Client: The target is an Nlp family transcriptional regulator from Hyphomicrobiales. Its site spans helices and loops, mixing hydrophobic and charged side chains.

Target sequence: MHEADILAAVRKSDFRFLPAIAQRYGVTDVALRASFKRPQLRAEKAISKALKIPLHILWPERWSPTGERLVRRGRTAKRAA

Starting antibody Fv: VH: QVQLVQSGAEVKKPGSSVKVSCKASGYNFRYSTIEWVRQAPGQGLEWMGIIVPIDGKTDYNQRFKGRVTITADESTSTAYMELSSLRSEDTAVYYCARMYYGADEYESLWGQGTLVTVSS VL: DIVMTQTPLSLSVTPGQPASISCRSSQSLLSLYGGSFLHWYLQKPGQSPQLLIYEVSNRASGVPDRFSGSGSGTDFTLKISRVEAEDVGVYYCMQFKQFPLTFGQGTKLEIK

Co-folded model of the target and the binder:
Amino acid sequence: MHEADILAAVRKSDFRFLPAIAQRYGVTDVALRASFKRPQLRAEKAISKALKIPLHILWPERWSPTGERLVRRGRTAKRAA
Amino acid sequence: QVQLVQSGAEVKKPGSSVKVSCKASGYNFRYSTIEWVRQAPGQGLEWMGIIVPIDGKTDYNQRFKGRVTITADESTSTAYMELSSLRSEDTAVYYCARMYYGADEYESLWGQGTLVTVSS
Amino acid sequence: DIVMTQTPLSLSVTPGQPASISCRSSQSLLSLYGGSFLHWYLQKPGQSPQLLIYEVSNRASGVPDRFSGSGSGTDFTLKISRVEAEDVGVYYCMQFKQFPLTFGQGTKLEIK
């Protein structure tokens, strides 16, 4: 999904804003915002949980359709999934 | 409330087709997945396929050799599974399910099941 | 396809006693990051299947702590520390590493 679509989904959710997701799932607002630009495992999971949208729909380059992570932890991958 | 409600039981003749509906409510159908699983009487579970409603992408179990077609209608939040060239061994309960809808949320939301009986 | 093999296929247990169900995959279910792509489902009589344990060892919401899962790679175990009457049904392991998703044959749990 495009960043704008993810943020729109957040605004339409019960959370409404990224800081509420950060508080609920124990991640930082910085990590949530960083997840739009680069792989952020915990922040990606938090957004997926908050929106109830599968990880591979949010980030098809980072997650397989079965939920396997396609990028290394703490690395930016350039490969498509 | 979040739920999947399926169409009613059907009796079909061999060689015909069946199309089972699965109406979703209480969640964002567009940004989700719907999977289909069947269970013959007294038998185990058999995965049939999956659809992603936003782009219509599907993956099928090749055991059905192209006899299965899964579709989704976003305007009605309804998924469909069509099985063609029916045989008696296709007699089963057919379930729709959302088996994965978020990280660490592999909650199995299942429809009530639809009995399809294939007999001459 | 990944073949999932369960043992035993049937289990009769006195209430309060432990139960153990084994599941073996024909291929490794390991992910890149050390977890395994394995779920356990319970289908109670007359009901749709319900998720019991996800990703080997995590209990689904509302699942009592007498249920536990363990294993890695190709060998997995579901344990019930003290079987209760409400635990009757058929237990399935399922791999979700690759399509098609595949289930074990099922283990029917009955009360003696």

How do they meet?

Consultant: Every structure and binding effect here is inferred by computation, not observed. With each chain numbered sequentially, the heavy loops cover the target's Lys45 to Ile57 region and reach Met1, while the light loops lie mainly along Pro65 to Arg69.

Client: Can I order heavy E105D + light S31H + light L32F without worrying about losing binding?

Consultant: No, binding likely drops. Originally, heavy Glu105 grazes target Lys49, light Ser31 grazes Glu68, and light Leu32 grazes Glu68 and Arg69. The variant has no reliable pose, and these faint contacts don't explain the loss.

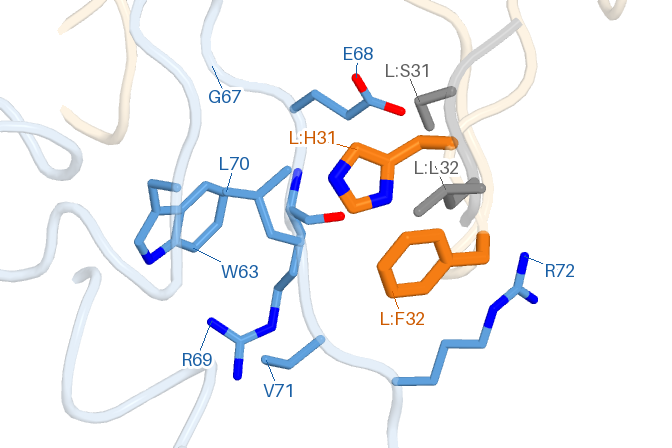
Light L32F and S31H near target Glu68 and Arg69, with old side chains gray, new ones orange and target residues blue. Here and below, any dashes link polar atoms that lie close in one sampled model; a bond that most other predictions lack is treated as absent in the text.

Client: Predict the consequence of heavy A103L for target engagement.

Consultant: Probably weaker engagement. Heavy Ala103 nestles against target Lys45, Lys49 and Leu55, its backbone hydrogen bonding to Ser48. The leucine variant cannot be placed confidently; its larger side chain may crowd this helix.

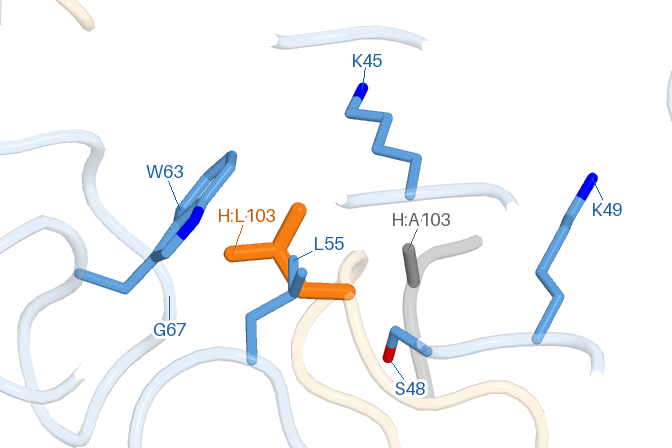
Heavy A103L laid onto the earlier pose, near target Lys45, Ser48, Lys49 and Leu55.

Client: If heavy T33V were adopted, would it be worth keeping for binding purposes?

Consultant: No, predicted binding declines. Heavy Thr33 brushes target Pro54, His56 and Ile57. Valine has a similar shape, so the lost hydroxyl may matter, but no dependable pose shows how.

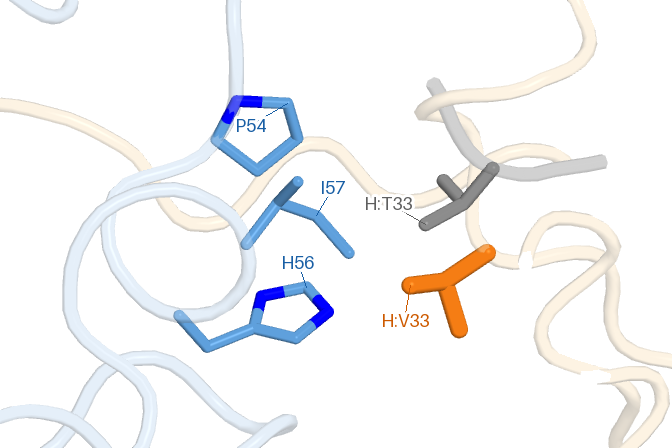
Heavy T33V beside target Pro54, His56 and Ile57.

Client: Can I order heavy Y31R + S32A + G102R without risking binding?

Consultant: No, binding likely falls. Heavy Tyr31 rests against target Met1 and Ile53, while heavy Ser32 and Gly102 skim the surface around Pro54. The new arrangement is uncertain. Added arginines may suit this hydrophobic, lysine-flanked patch poorly, though no single edit can be blamed.

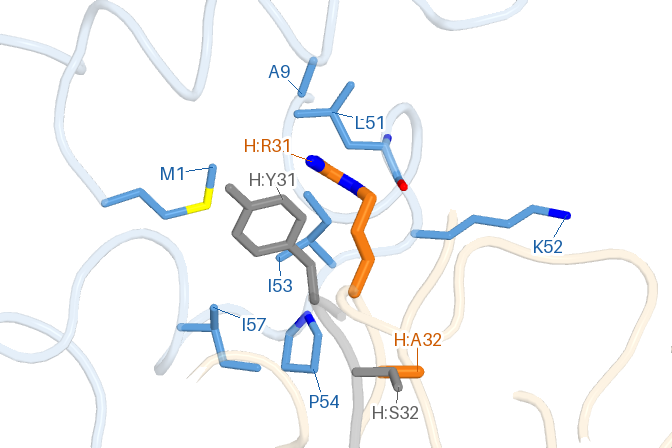
Heavy Y31R and S32A laid onto the earlier pose, near target Met1, Ile53 and Pro54.

Client: What would heavy Y31N do to engagement?

Consultant: Probably weaken it. Small, polar asparagine plausibly cannot replace the ring's packing against target Met1 and Ile53, although its own contacts are unresolved.

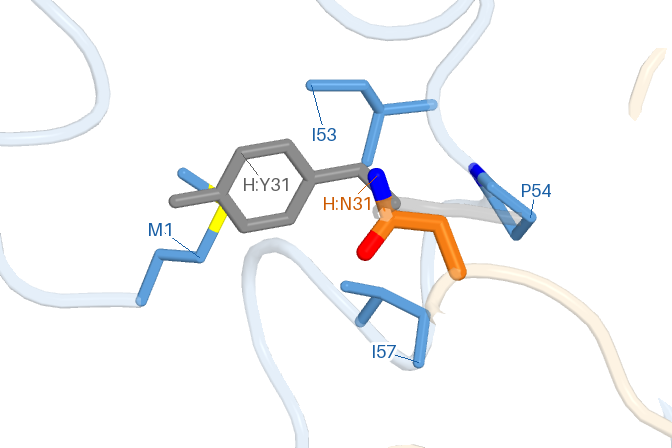
Heavy Y31N beside target Met1 and Ile53.

Client: Would heavy G102W + light F96L + light F99L be worth keeping?

Consultant: No, binding is expected to decline. Light Phe99 lies against target Pro65 and Thr66, light Phe96 brushes Thr66, and heavy Gly102 skims Ser48, Ile53 and Pro54. Without a trustworthy pose, I cannot separate the loss of the light-chain rings from the added bulk of tryptophan.

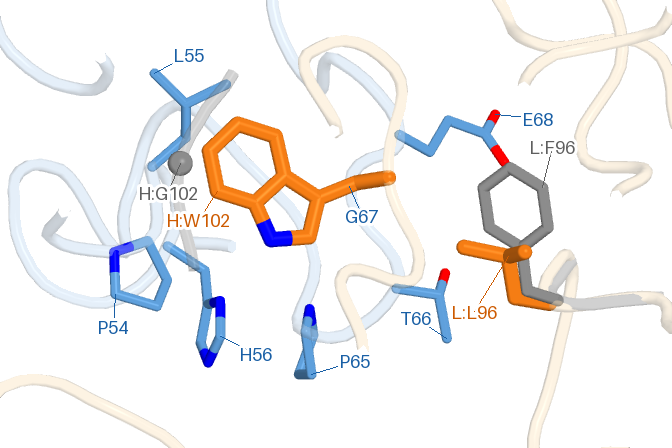
Heavy G102W and light F96L laid onto the earlier pose, near target Pro54, Pro65 and Thr66.

Client: Is heavy Y31H safe to order, as far as binding goes?

Consultant: No, binding likely drops, and no clear pose emerges. Histidine keeps a ring but is smaller and more polar, suggesting that target Met1 and Ile53 prefer tyrosine's broader hydrophobic face.

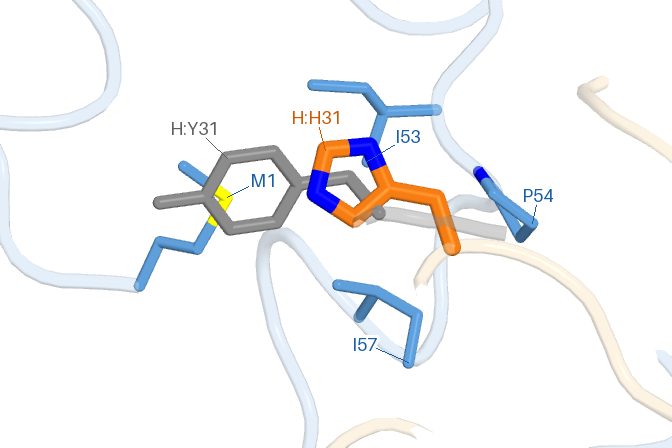
Heavy Y31H beside target Met1 and Ile53.

Client: Predict the effect of heavy T33A + heavy V52I + light L32V.

Consultant: Probably weaker engagement. Heavy Val52 packs against target Ile57, whereas heavy Thr33 and light Leu32 make only glancing contacts. The variant's placement is uncertain, and the old contacts don't identify a cause.

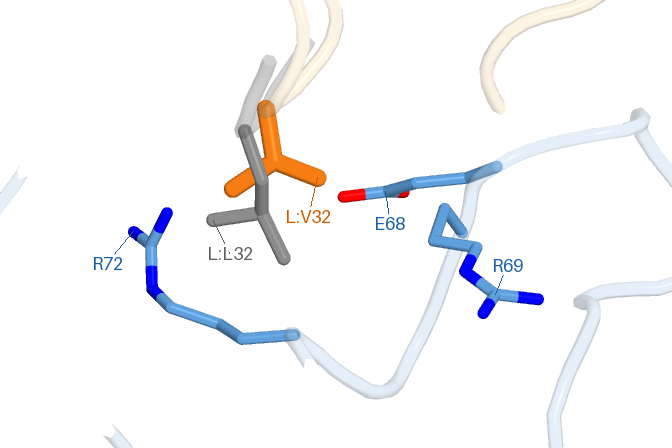
Light L32V near target Glu68, Arg69 and Arg72.

Client: If heavy V52N were adopted, would it be worth keeping?

Consultant: No, modelled binding declines. There is no firm pose, but a polar amide is presumably a poorer partner than valine for the hydrocarbon side chain of target Ile57.

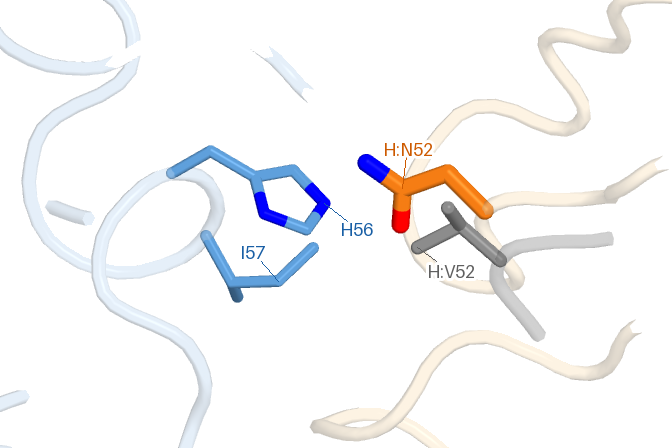
Heavy V52N beside target His56 and Ile57.

Client: Can I order heavy Y100L without losing binding?

Consultant: No, expect weaker binding. Heavy Tyr100 leans on target Pro54 and His56 and hydrogen bonds to the Leu55 backbone. Leucine's placement is unknown, but it lacks both ring and hydroxyl, and either could matter.

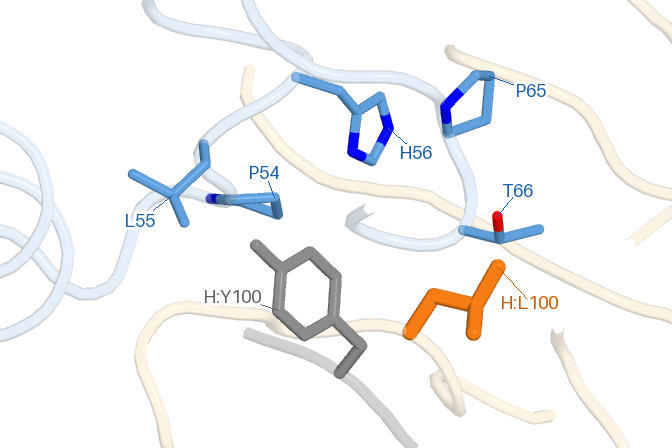
Heavy Y100L near target Pro54, Leu55 and His56.

Client: How would light F37Y affect engagement?

Consultant: It probably weakens. Light Phe37 sits against target Gly67 and Glu68. The added hydroxyl might fit awkwardly there, but with no reliable pose the cause stays open.

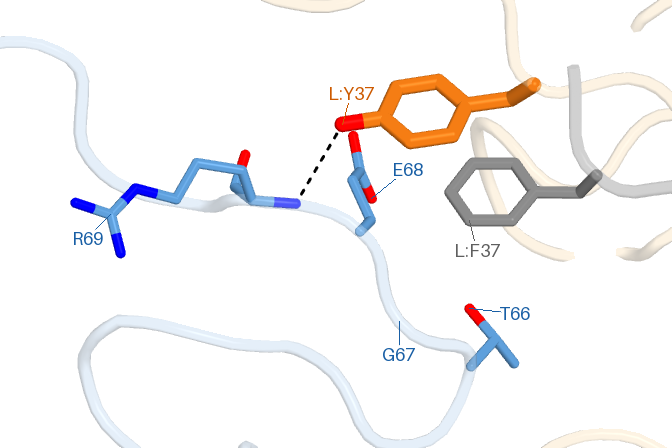
Light F37Y beside target Gly67 and Glu68.

Client: Would heavy G102M be worth adopting?

Consultant: No, predicted binding declines. Heavy Gly102 only skims target Ser48, Ile53 and Pro54, and the variant cannot be positioned with confidence. Long, flexible methionine may be a poor shape for that spot.

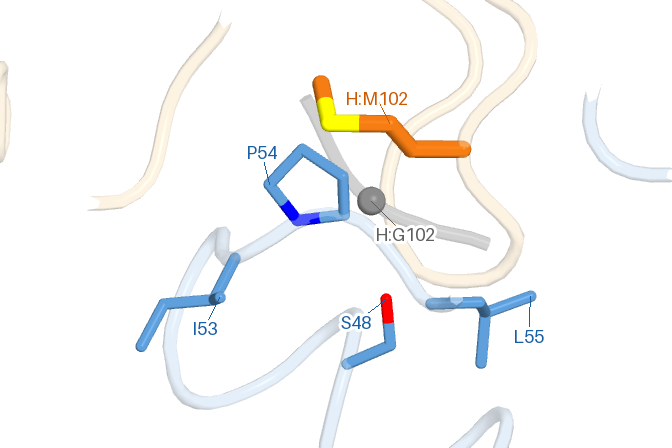
Heavy G102M laid onto the earlier pose, near target Ser48, Ile53 and Pro54.

Client: Can I order heavy Y100F + heavy D104Q + light L32I without worrying about binding?

Consultant: No, binding likely drops, so the start remains the best design so far. Heavy Tyr100 loses its hydroxyl, and heavy Asp104 loses the charge behind its salt bridges to target Lys45 and Lys49. Either could be costly, but the pose is uncertain and the peripheral light edit cannot be excluded.

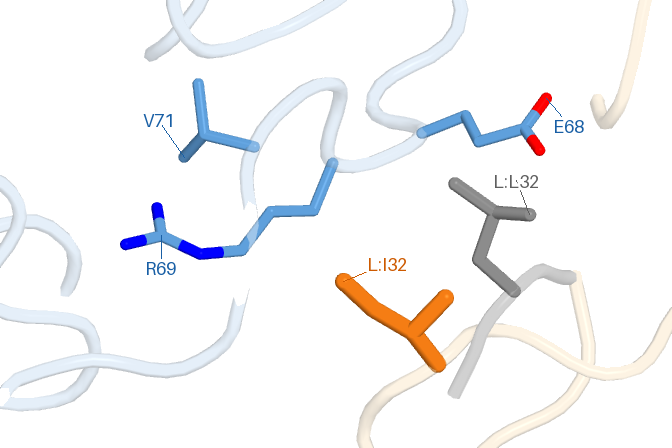
Light L32I near target Glu68, Arg69 and Val71.

Client: Predict the consequence of heavy D55Y.

Consultant: Probably far stronger engagement, making this the best design so far. Heavy Asp55 has no stable contact with the target. Tyrosine packs against target Ile57 and Pro60 and hydrogen bonds to the backbones of Met1 and Ile57. It seems to suit a place where hydrophobic side chains adjoin available backbone groups, offering a ring for the former and a polar group for the latter.

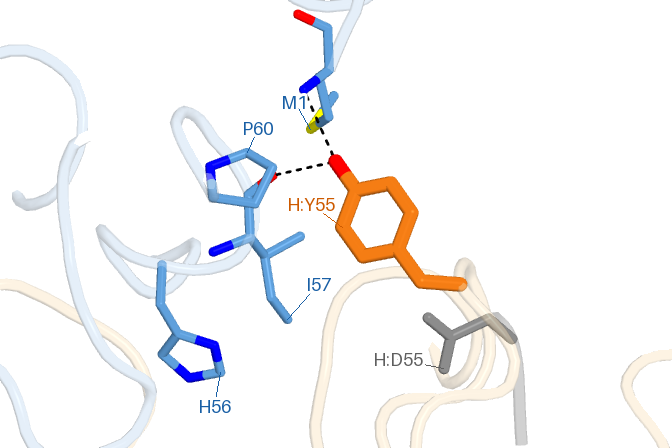
Heavy D55Y beside target Met1, Ile57 and Pro60.

Client: If heavy Y55M were adopted on that design, would it be worth keeping?

Consultant: No, predicted binding declines sharply, so tyrosine stays. Methionine merely brushes target His56 and Pro60, without tyrosine's hydrogen bonds. Elsewhere, heavy Tyr101 and light Lys97 lose backbone hydrogen bonds to target Ile53 and Thr66, and light Phe37 leaves Gly67. New packing by heavy Ile54 on target Ile57 and heavy Tyr100 on Gly67 apparently cannot compensate. Hydrophobicity alone seems insufficient here.

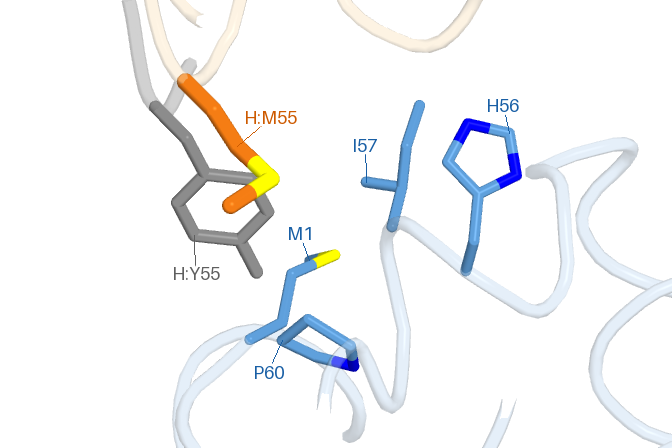
Heavy Y55M beside target Met1, His56, Ile57 and Pro60.

Client: Can I order heavy V52M + light Y33L + light F37K without losing binding?

Consultant: Yes, binding should improve, and all three carry forward. Heavy Met52 keeps valine's contact with target Ile57 and also reaches His56. Light Leu33 retains tyrosine's packing against target Arg69 and adds Trp63. Light Lys37 still lies against target Glu68, but now hydrogen bonds to the Thr66 and Gly67 backbones, which phenylalanine's ring cannot do. Light Ser31 also gains a hydrogen bond to Glu68. A positive donor plausibly suits this acidic spot, though the credit belongs to the set.

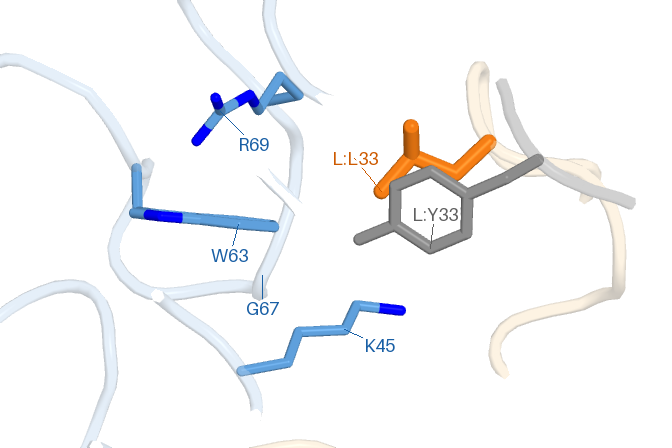
Light Y33L near target Trp63 and Arg69.

Client: What do you predict for engagement with heavy G102I added?

Consultant: Probably stronger engagement, and it becomes the best design so far. Where glycine hardly makes contact, isoleucine packs against target Lys52, Ile53 and Pro54. Heavy Thr33 gains packing on target His56, and heavy Tyr101 on Thr66 and Gly67. In exchange, heavy Tyr101 loses its backbone bond to Ile53, heavy Ala103 its contact with Leu55, and heavy Asp104 its salt bridge to Lys49. A compact, branched side chain may fit better than methionine, but the two edits are made on different designs, so context could also matter.

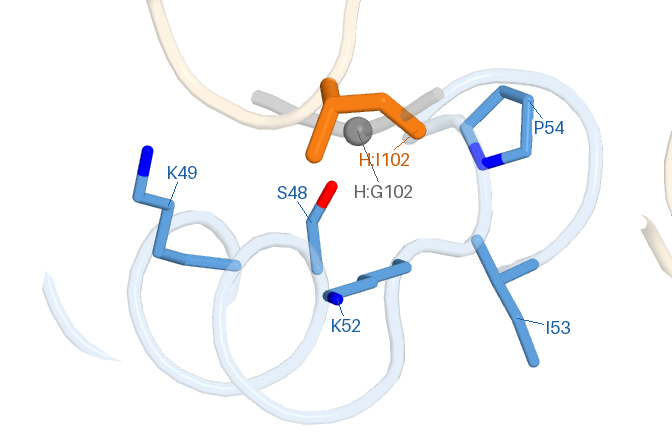
Heavy G102I beside target Lys52, Ile53 and Pro54.

Client: Would heavy A103E be worth keeping on top of that?

Consultant: No, computed binding falls steeply. Glutamate keeps alanine's packing against target Lys49 but loses the Lys45 contact and the backbone bond to Ser48. Neighboring heavy Asp104 loses its packing and salt bridge with Lys45, and heavy Tyr101 leaves Gly67. An acid looks attractive beside lysines, yet leucine also fares poorly here, suggesting that small size matters more than charge.

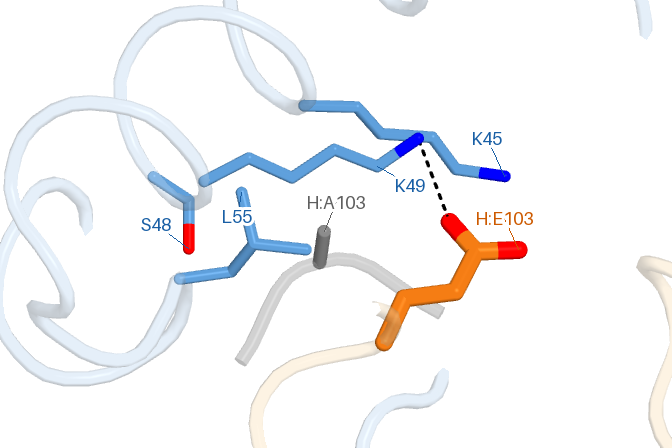
Heavy A103E near target Lys45, Ser48 and Lys49.

Client: Which design is best overall?

Consultant: The one carrying heavy V52M + D55Y + G102I and light Y33L + F37K. It is predicted to bind far better than the start, with a confidently modelled interface.

Its sequence: VH: QVQLVQSGAEVKKPGSSVKVSCKASGYNFRYSTIEWVRQAPGQGLEWMGIIMPIYGKTDYNQRFKGRVTITADESTSTAYMELSSLRSEDTAVYYCARMYYIADEYESLWGQGTLVTVSS VL: DIVMTQTPLSLSVTPGQPASISCRSSQSLLSLLGGSKLHWYLQKPGQSPQLLIYEVSNRASGVPDRFSGSGSGTDFTLKISRVEAEDVGVYYCMQFKQFPLTFGQGTKLEIK

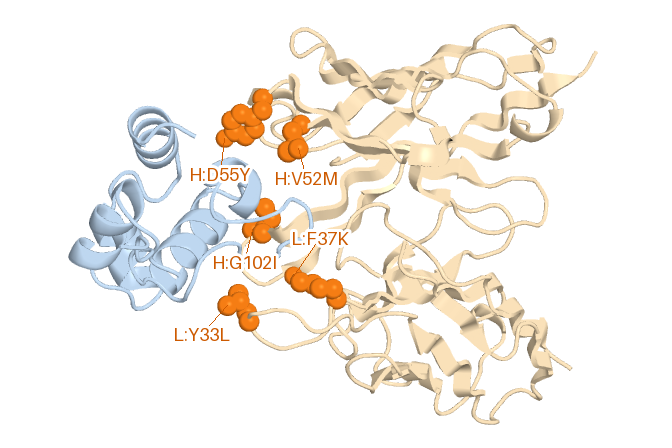
The whole final complex, target pale blue and binder pale orange, with side chains that differ from the start as orange spheres.

Client: What does this target want from a binder?

Consultant: The predictions favor hydrophobic cover over target Met1 and the stretch from Ile53 to Pro60. Heavy Tyr55 is the clearest case, combining ring packing with hydrogen bonds to the target backbone. Around it, they favor tyrosines at heavy 31 and 100, threonine at heavy 33, a nonpolar residue such as methionine at heavy 52, and isoleucine at heavy 102.

Against the target's lysine-bearing helix, they favor small heavy Ala103 followed by acids: in the final model, heavy Asp104 pairs with Lys45 and heavy Glu105 with Lys49. On the light side, Leu33 covers target Leu41, Trp63 and Arg69, light Phe96 and Phe99 meet Thr66, and light Lys37 and Lys97 pair with Glu68, though none of these contributions is isolated.

They argue against enlarging heavy 103, putting smaller polar residues at heavy 31 or asparagine at heavy 52, and trading the tyrosines at heavy 55 or 100 for aliphatic side chains.